# Mutating a minibinder against a DUF3168 domain-containing protein

The target is a DUF3168 domain-containing protein from Coriobacteriia.

Target sequence: MRLNAQAVVRAHLAAELPDAEVGVKVPNPRPPSFVLVQREGGSMKDAYRDGPGIGVTCWGQTEAKAYDLAERASRAMLSLERVPGVASVAEEALRSDPDPEDSSPRWYGSYTLVTYQINS

Starting binder: DEKEEVSLFLYLILEKEGIDGEVLVDEDDNVWVVLGPNADPEQFAKALKKFGINNVKIMRIPSAYGRVVYIVAMPVKDVLKAIEELKKR

A model of the two together, with the target as the first chain:
Amino acid sequence: MRLNAQAVVRAHLAAELPDAEVGVKVPNPRPPSFVLVQREGGSMKDAYRDGPGIGVTCWGQTEAKAYDLAERASRAMLSLERVPGVASVAEEALRSDPDPEDSSPRWYGSYTLVTYQINS
Amino acid sequence: DEKEEVSLFLYLILEKEGIDGEVLVDEDDNVWVVLGPNADPEQFAKALKKFGINNVKIMRIPSAYGRVVYIVAMPVKDVLKAIEELKKR
């Protein structure tokens, strides 16, 4: 069984970021501090390892608050090696990414993981 | 659609138990339920057992802040079987 990297990341960030709501879908209305976790492709590396891509999008009420949340999310992402089933994490990008719908401040981080499959 | 039906069923169980959670149905025919912080995964697993869903995996996700988040994973087919059994009643 392939580890669900989106589920693991969502759980880990929720545990590490007590001041923000974390989810896999944006609620309506969106909370002022919110972290969206998205699976962004990736493929099996071999019979035992998966290479999932994960996007982490952080909204804040100001550009500085969105960046602060994204920077803390980045640190939490880089600590994922402590989580069972995660072998490594690489941050590919961290950038300002204003919400295209309303220009709300948000920052985006792109990550590539190496995960082990879960035997049933 | 089966994925939406599975998701709705699990959200109804979460609501009945008073447990916060988010349901993710993945490409490999498994469903992953991420429970809210401090939610009791055994309470959720016990509720699932009442519907014949016994093949669950529980993962514990700790943090530096002492918060613990649990993930409960199960085969989609097991959830679909439980749904079909309820339709017969």

All structures and outcomes here are computed predictions of the interface, not measurements.

## Mutant 1: L24→I

L24→I makes the binder more likely to bind, by the model. This first-strand residue keeps its packing against target A7 and V24 and gives up Q6. The gain may come from β-branched isoleucine suiting a strand. This mutant replaces the starting design as the template, the best design so far and the basis for further mutations.

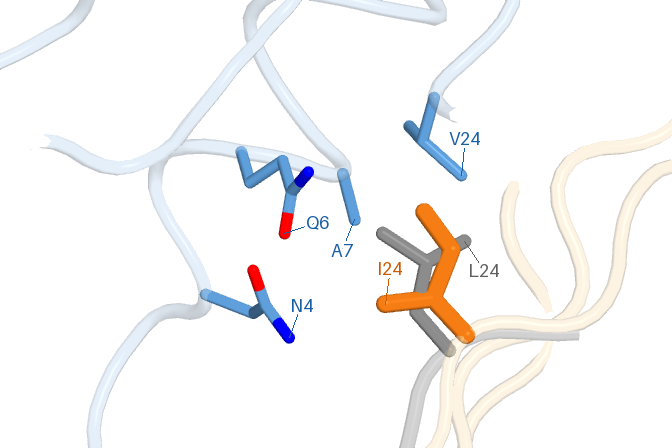
L24→I beside target N4, Q6, A7 and V24, with the old side chain gray, the new one orange and the target's residues blue. Here and below, any dashes link polar atoms that lie close in one sampled model; the text follows the consensus of the predictions, so the two can differ.

## Mutant 2: W32→Q

With W32→Q, the model finds binding far less likely. The tryptophan, on the second strand, covers target M1, L3, N4, A7 and I118, whereas the mutant cannot be placed reliably at all. A smaller, polar amide probably cannot cover this mostly nonpolar patch.

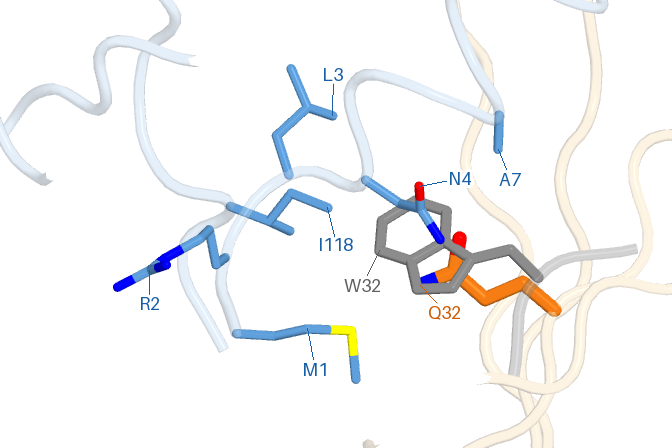
W32→Q with target M1, L3, N4, A7 and I118.

## Mutant 3: W32→S, P62→L, R67→F

Together, W32→S, P62→L and R67→F lower the predicted chance of binding. Serine retains only target N4 from the tryptophan's patch, and L62 merely grazes target E16. F67 still meets target P18 but lacks arginine's hydrogen bond to the A14 backbone. Binder I24 gains a backbone hydrogen bond to target N4. The lost ring is a plausible cause, though it is not isolated here.

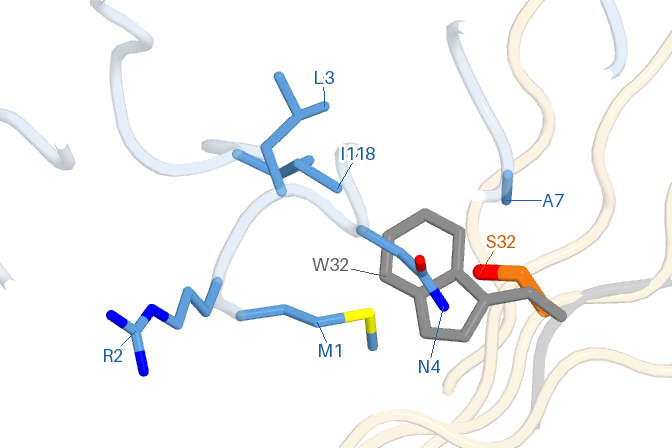
W32→S with target M1, L3, N4, A7 and I118.

## Mutant 4: N30→R, V34→I, A73→R

N30→R, V34→I and A73→R leave the modelled likelihood of binding about the same. R30 and R73 add hydrogen bonds to the target backbone at R2 and N119, while binder W32 and position 73 lose their packing on target M1. I34 touches target A7, R10 and A11, as valine does. Gains and losses may cancel, and the template stays.

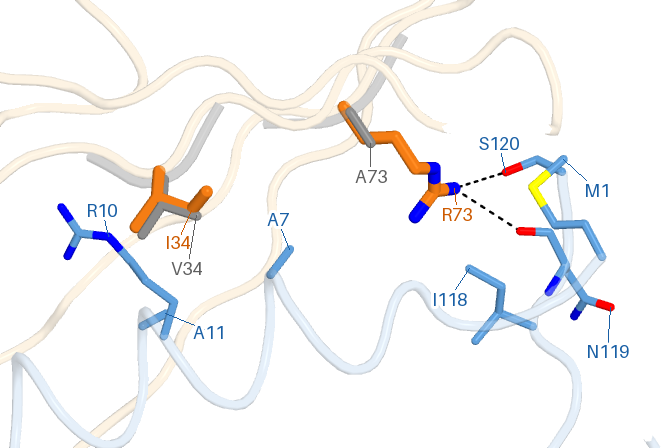
V34→I and A73→R with target M1, A7, R10, A11 and N119.

## Mutant 5: V34→T

The V34→T mutant is much less likely to bind, by the model. Threonine resembles valine in shape but brings a hydroxyl to the second strand. It keeps target A7, loses A11 and hydrogen-bonds to R10. Meanwhile binder E22 loses its salt bridge to R10 and its hydrogen bond to the target V24 backbone, suggesting that the polar group disturbs a more valuable pairing.

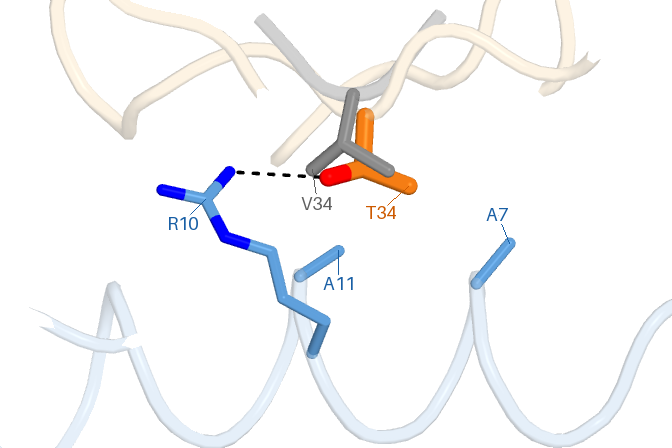
V34→T with target A7, R10 and A11.

## Mutant 6: E4→D, A64→S, Y65→A

The model rates E4→D, A64→S and Y65→A together as more likely to bind. In the loop, S64 keeps the backbone hydrogen bond to target E16 and adds another, as a hydroxyl can with a carboxylate. A65 gives up tyrosine's packing on target E16 and P18, and position 4, in the first helix, has no lasting target contact either way. Binder S63 loses its hydrogen bond to target A15. The serine at 64 may help, but credit cannot be separated. All three mutations enter the template.

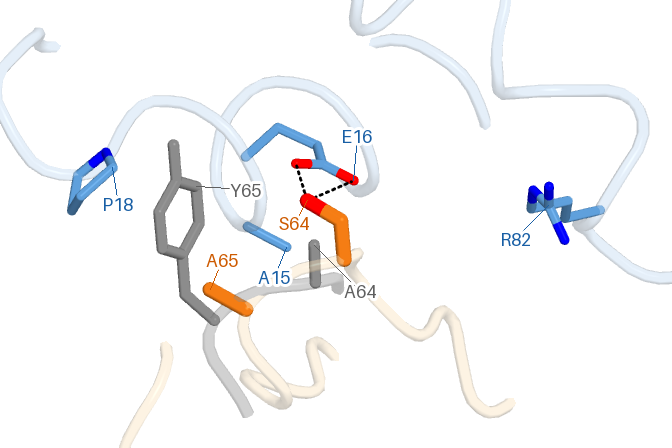
A64→S and Y65→A with target A15, E16 and P18.

## Mutant 7: E22→Q, V34→L, I71→E

Predicted binding becomes far less likely with E22→Q, V34→L and I71→E, and no dependable complex emerges. The mutations remove the charge paired with target R10, reshape the side chain beside it, and put a carboxylate where I71 meets nonpolar target A7, V8 and A11. Any of these could contribute.

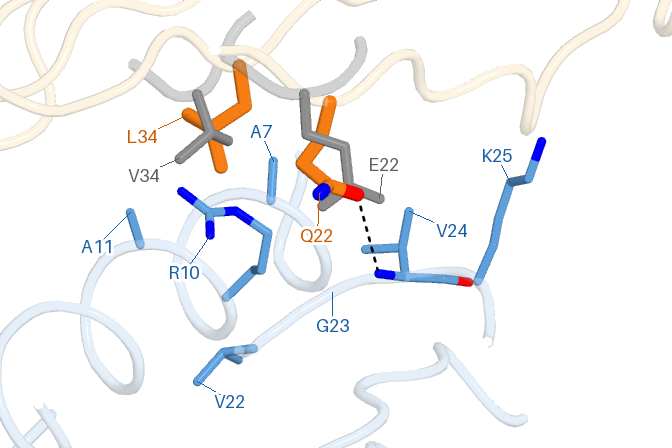
E22→Q and V34→L with target A7, R10, A11, G23 and V24.

## Mutant 8: W32→Y

W32→Y is less likely to bind than the template, by the model. Tyrosine holds target N4 and A7 but not M1, L3 or I118, and binder M59 also loses target L3. Being aromatic seems insufficient without the breadth of tryptophan's fused rings.

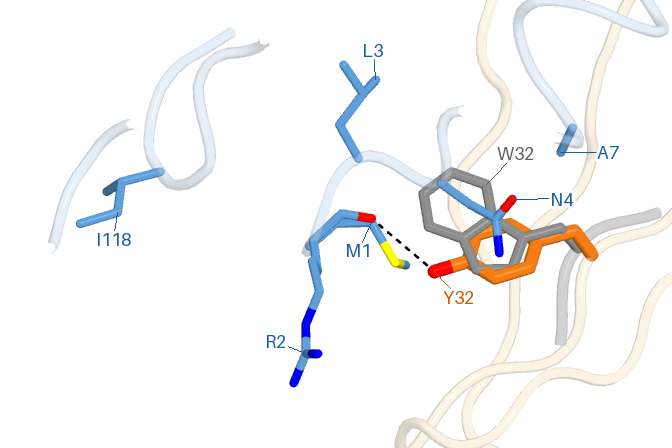
W32→Y with target M1, L3, N4, A7 and I118.

## Mutant 9: R67→K

R67→K reduces the computed chance of binding. Arginine, on the fourth strand, rests against target P18, which lysine only brushes, and binder S63 loses contact with target E16. Since the charge is unchanged, arginine's reach and flat tip probably matter.

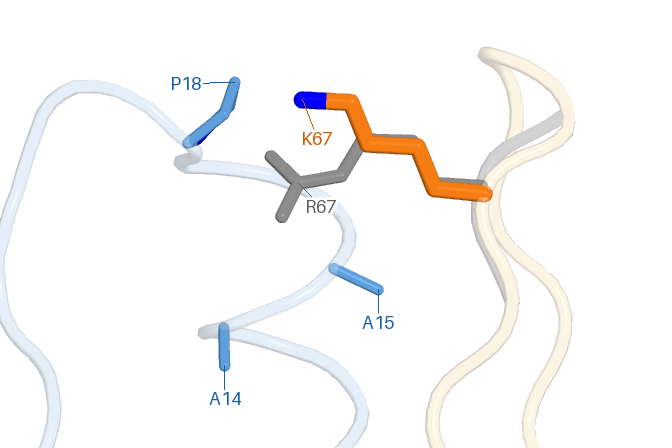
R67→K with target A14, A15 and P18.

## Mutant 10: V34→T

On the updated template, V34→T again makes binding far less likely in the model. Threonine hydrogen-bonds to target R10 and loses A11, and the salt bridge from binder E22 disappears as before. Binder I24 picks up target Q6, but the repeat supports keeping position 34 nonpolar.

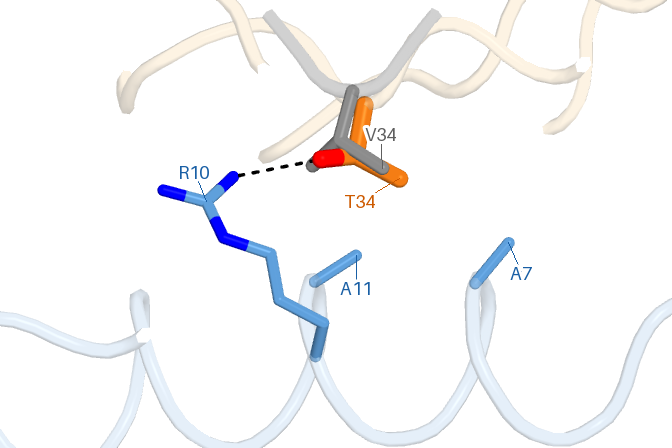
V34→T with target A7, R10 and A11.

## Mutant 11: S63→V

After S63→V, the modelled chance of binding falls sharply. Valine, on the third strand, touches target A15 and E16 just as serine does. Binder K57, M59 and I61 gain packing, but distant E22 loses its hold on target G23 and V24. The added bulk may shift the binder, though the local contacts do not show why.

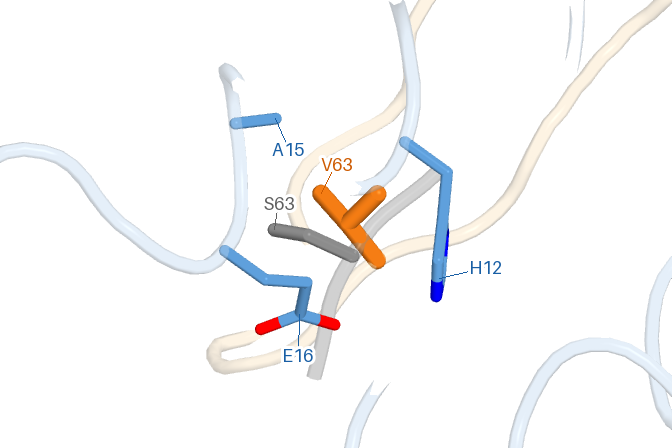
S63→V with target H12, A15 and E16.

## Mutant 12: S63→R

The model judges S63→R far less likely to bind and settles on no trustworthy arrangement. Nearby target E16 might seem to invite a positive charge, but a long arginine may not fit where serine lies against the target helix.

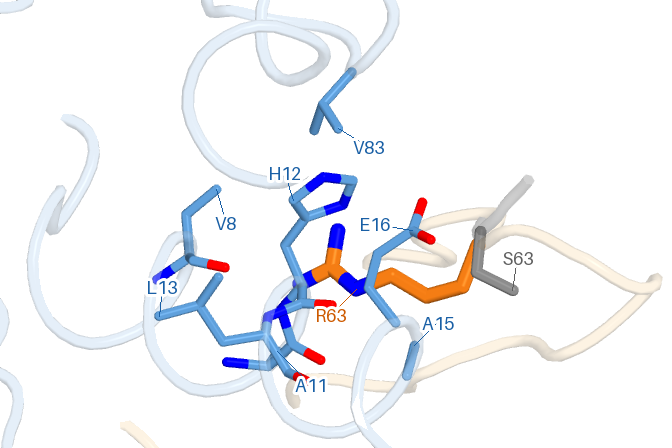
S63→R laid onto the template's pose, with target H12, A15 and E16.

## Mutant 13: E22→Q

E22→Q alone leaves the binder much less likely to bind, by the model. Glutamine, on the first strand, keeps its packing and hydrogen bond with target V24, but loses G23 and trades the R10 salt bridge for a hydrogen bond. With the shape so similar, the missing negative charge is the likely cause.

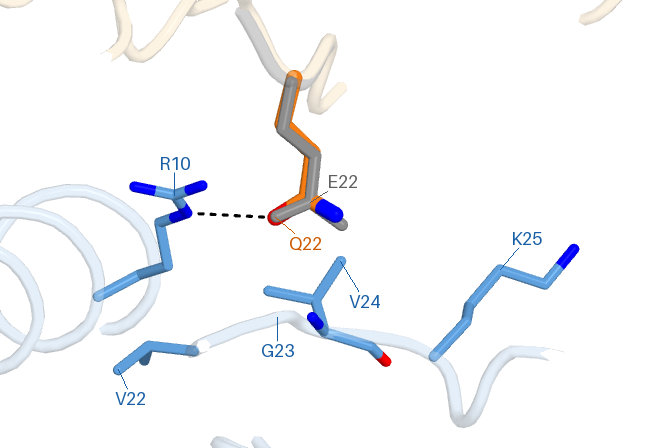
E22→Q with target R10, G23 and V24.

## Mutant 14: I24→M

For I24→M, binding is predicted to be far less likely. Methionine touches the same target residues, A7 and V24, while binder E22 loses target G23. So small a change in contacts hardly explains the drop. A flexible, unbranched chain may fit less snugly than isoleucine or leucine.

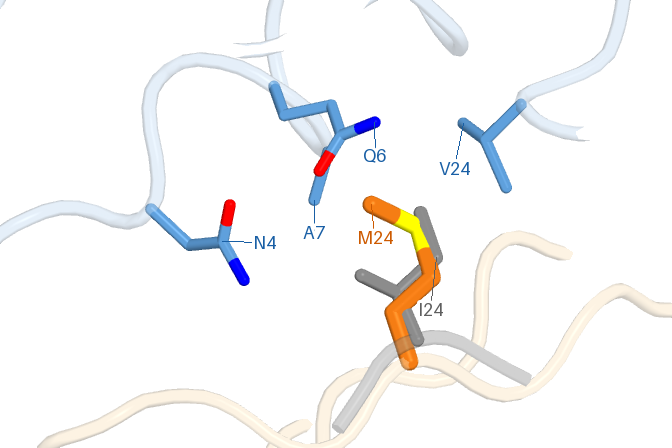
I24→M with target N4, Q6, A7 and V24.

## Mutant 15: S63→Y

S63→Y gives a binder that the model finds less likely to bind. Tyrosine keeps target A15 and E16, reaches H12 and R82, and hydrogen-bonds to H12. However, binder I61 loses target A11 and H12, and S64 loses its backbone hydrogen bond to E16. The ring seems to displace its neighbors, with its own contacts perhaps softening a loss that is milder than with valine or arginine.

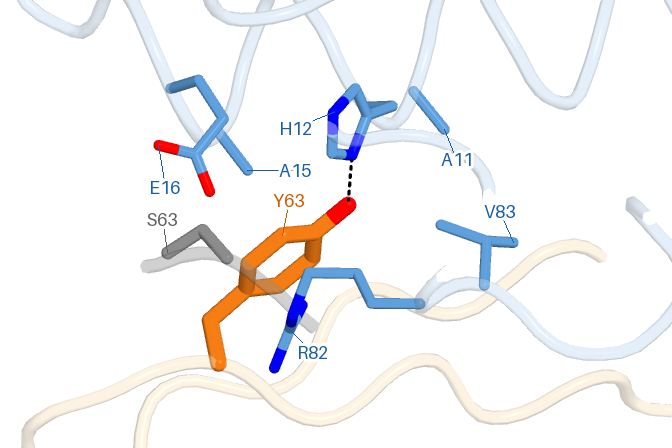
S63→Y with target H12, A15, E16 and R82.

## Mutant 16: P62→K

P62→K raises the predicted likelihood of binding. Proline's backbone hydrogen bond to target H12 goes, and lysine makes no persistent target contact. Binder V69 gains target A14, while I61 loses V83 and I71 loses A7. These contacts do not explain the gain, though removing proline may relax the third strand. K62 joins the template.

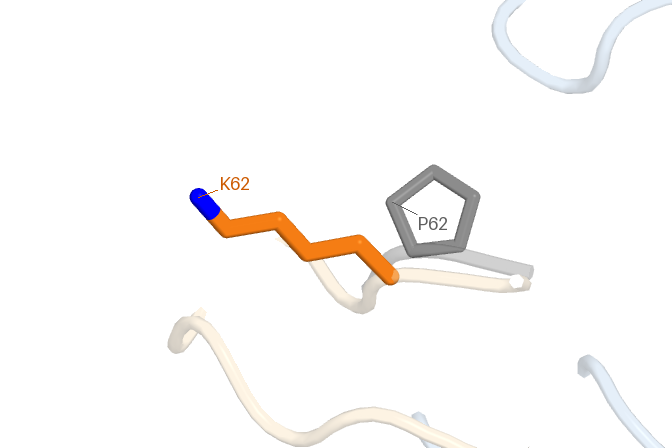
P62→K, with no target residue close enough to be drawn.

## Mutant 17: K57→L

With K57→L, the binder is about as likely to bind as before, by the model. Lysine, on the third strand, lies against target M1 and S120, while leucine only skims M1. These contacts at the target's chain ends appear to add little, and the template keeps K57.

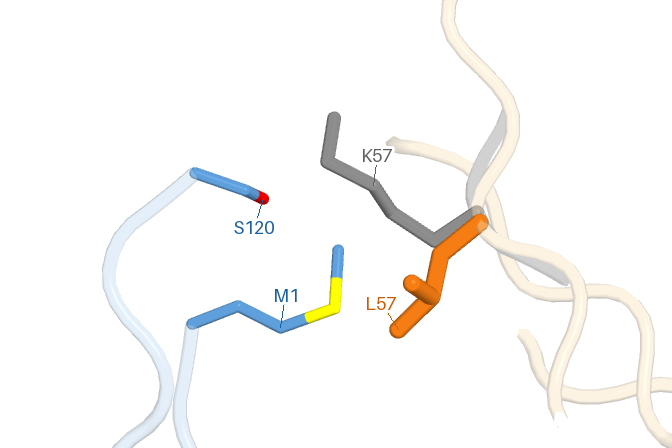
K57→L with target M1 and S120.

## Mutant 18: E22→R, V34→I, S63→D

Combining E22→R, V34→I and S63→D makes modelled binding far less likely, with no credible placement on the target. R22 would face target R10, and D63 would sit by target E16. Repulsion between like charges is plausible at both sites, but no mutation is isolated.

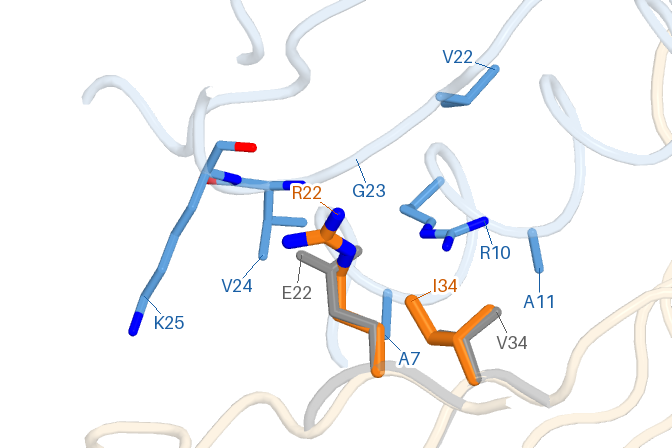
E22→R and V34→I laid onto the template's pose, with target A7, R10, A11 and V24.

## The resulting design

The best design is mutant 16, carrying E4→D, L24→I, P62→K, A64→S and Y65→A. Its interface is confidently predicted, and by the model it is far more likely to bind than the starting design.

Final binder: DEKDEVSLFLYLILEKEGIDGEVIVDEDDNVWVVLGPNADPEQFAKALKKFGINNVKIMRIKSSAGRVVYIVAMPVKDVLKAIEELKKR

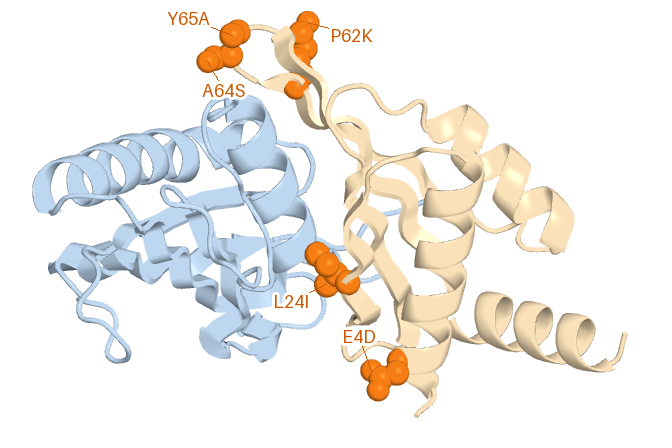
The whole final complex, with the target pale blue, the binder pale orange and side chains that differ from the start as orange spheres.

## What this target wants

The predictions favor a largely nonpolar sheet laid against the target helix from Q6 to E16. Binder V34, M59, I61, V69 and I71 cover its A7, V8, A11, H12, A14 and A15, though only position 34 is tested alone. Tryptophan is preferred at 32 to span target M1, L3, N4, A7 and I118, and isoleucine at 24 to meet A7 and V24.

Among polar contacts, the model favors a negative charge at 22 opposite target R10, and arginine over lysine at 67 against P18. Near target E16, it prefers a small serine at 63, with S64 and A65 supported only as part of a combination. Lysine is favored over proline at 62, while 57 tolerates leucine.

The predictions argue against neutralizing E22, shrinking W32, placing a hydroxyl at 34 or methionine at 24, and enlarging S63. New hydrogen bonds are no guarantee of improvement when they come at the expense of the R10 salt bridge or neighboring packing.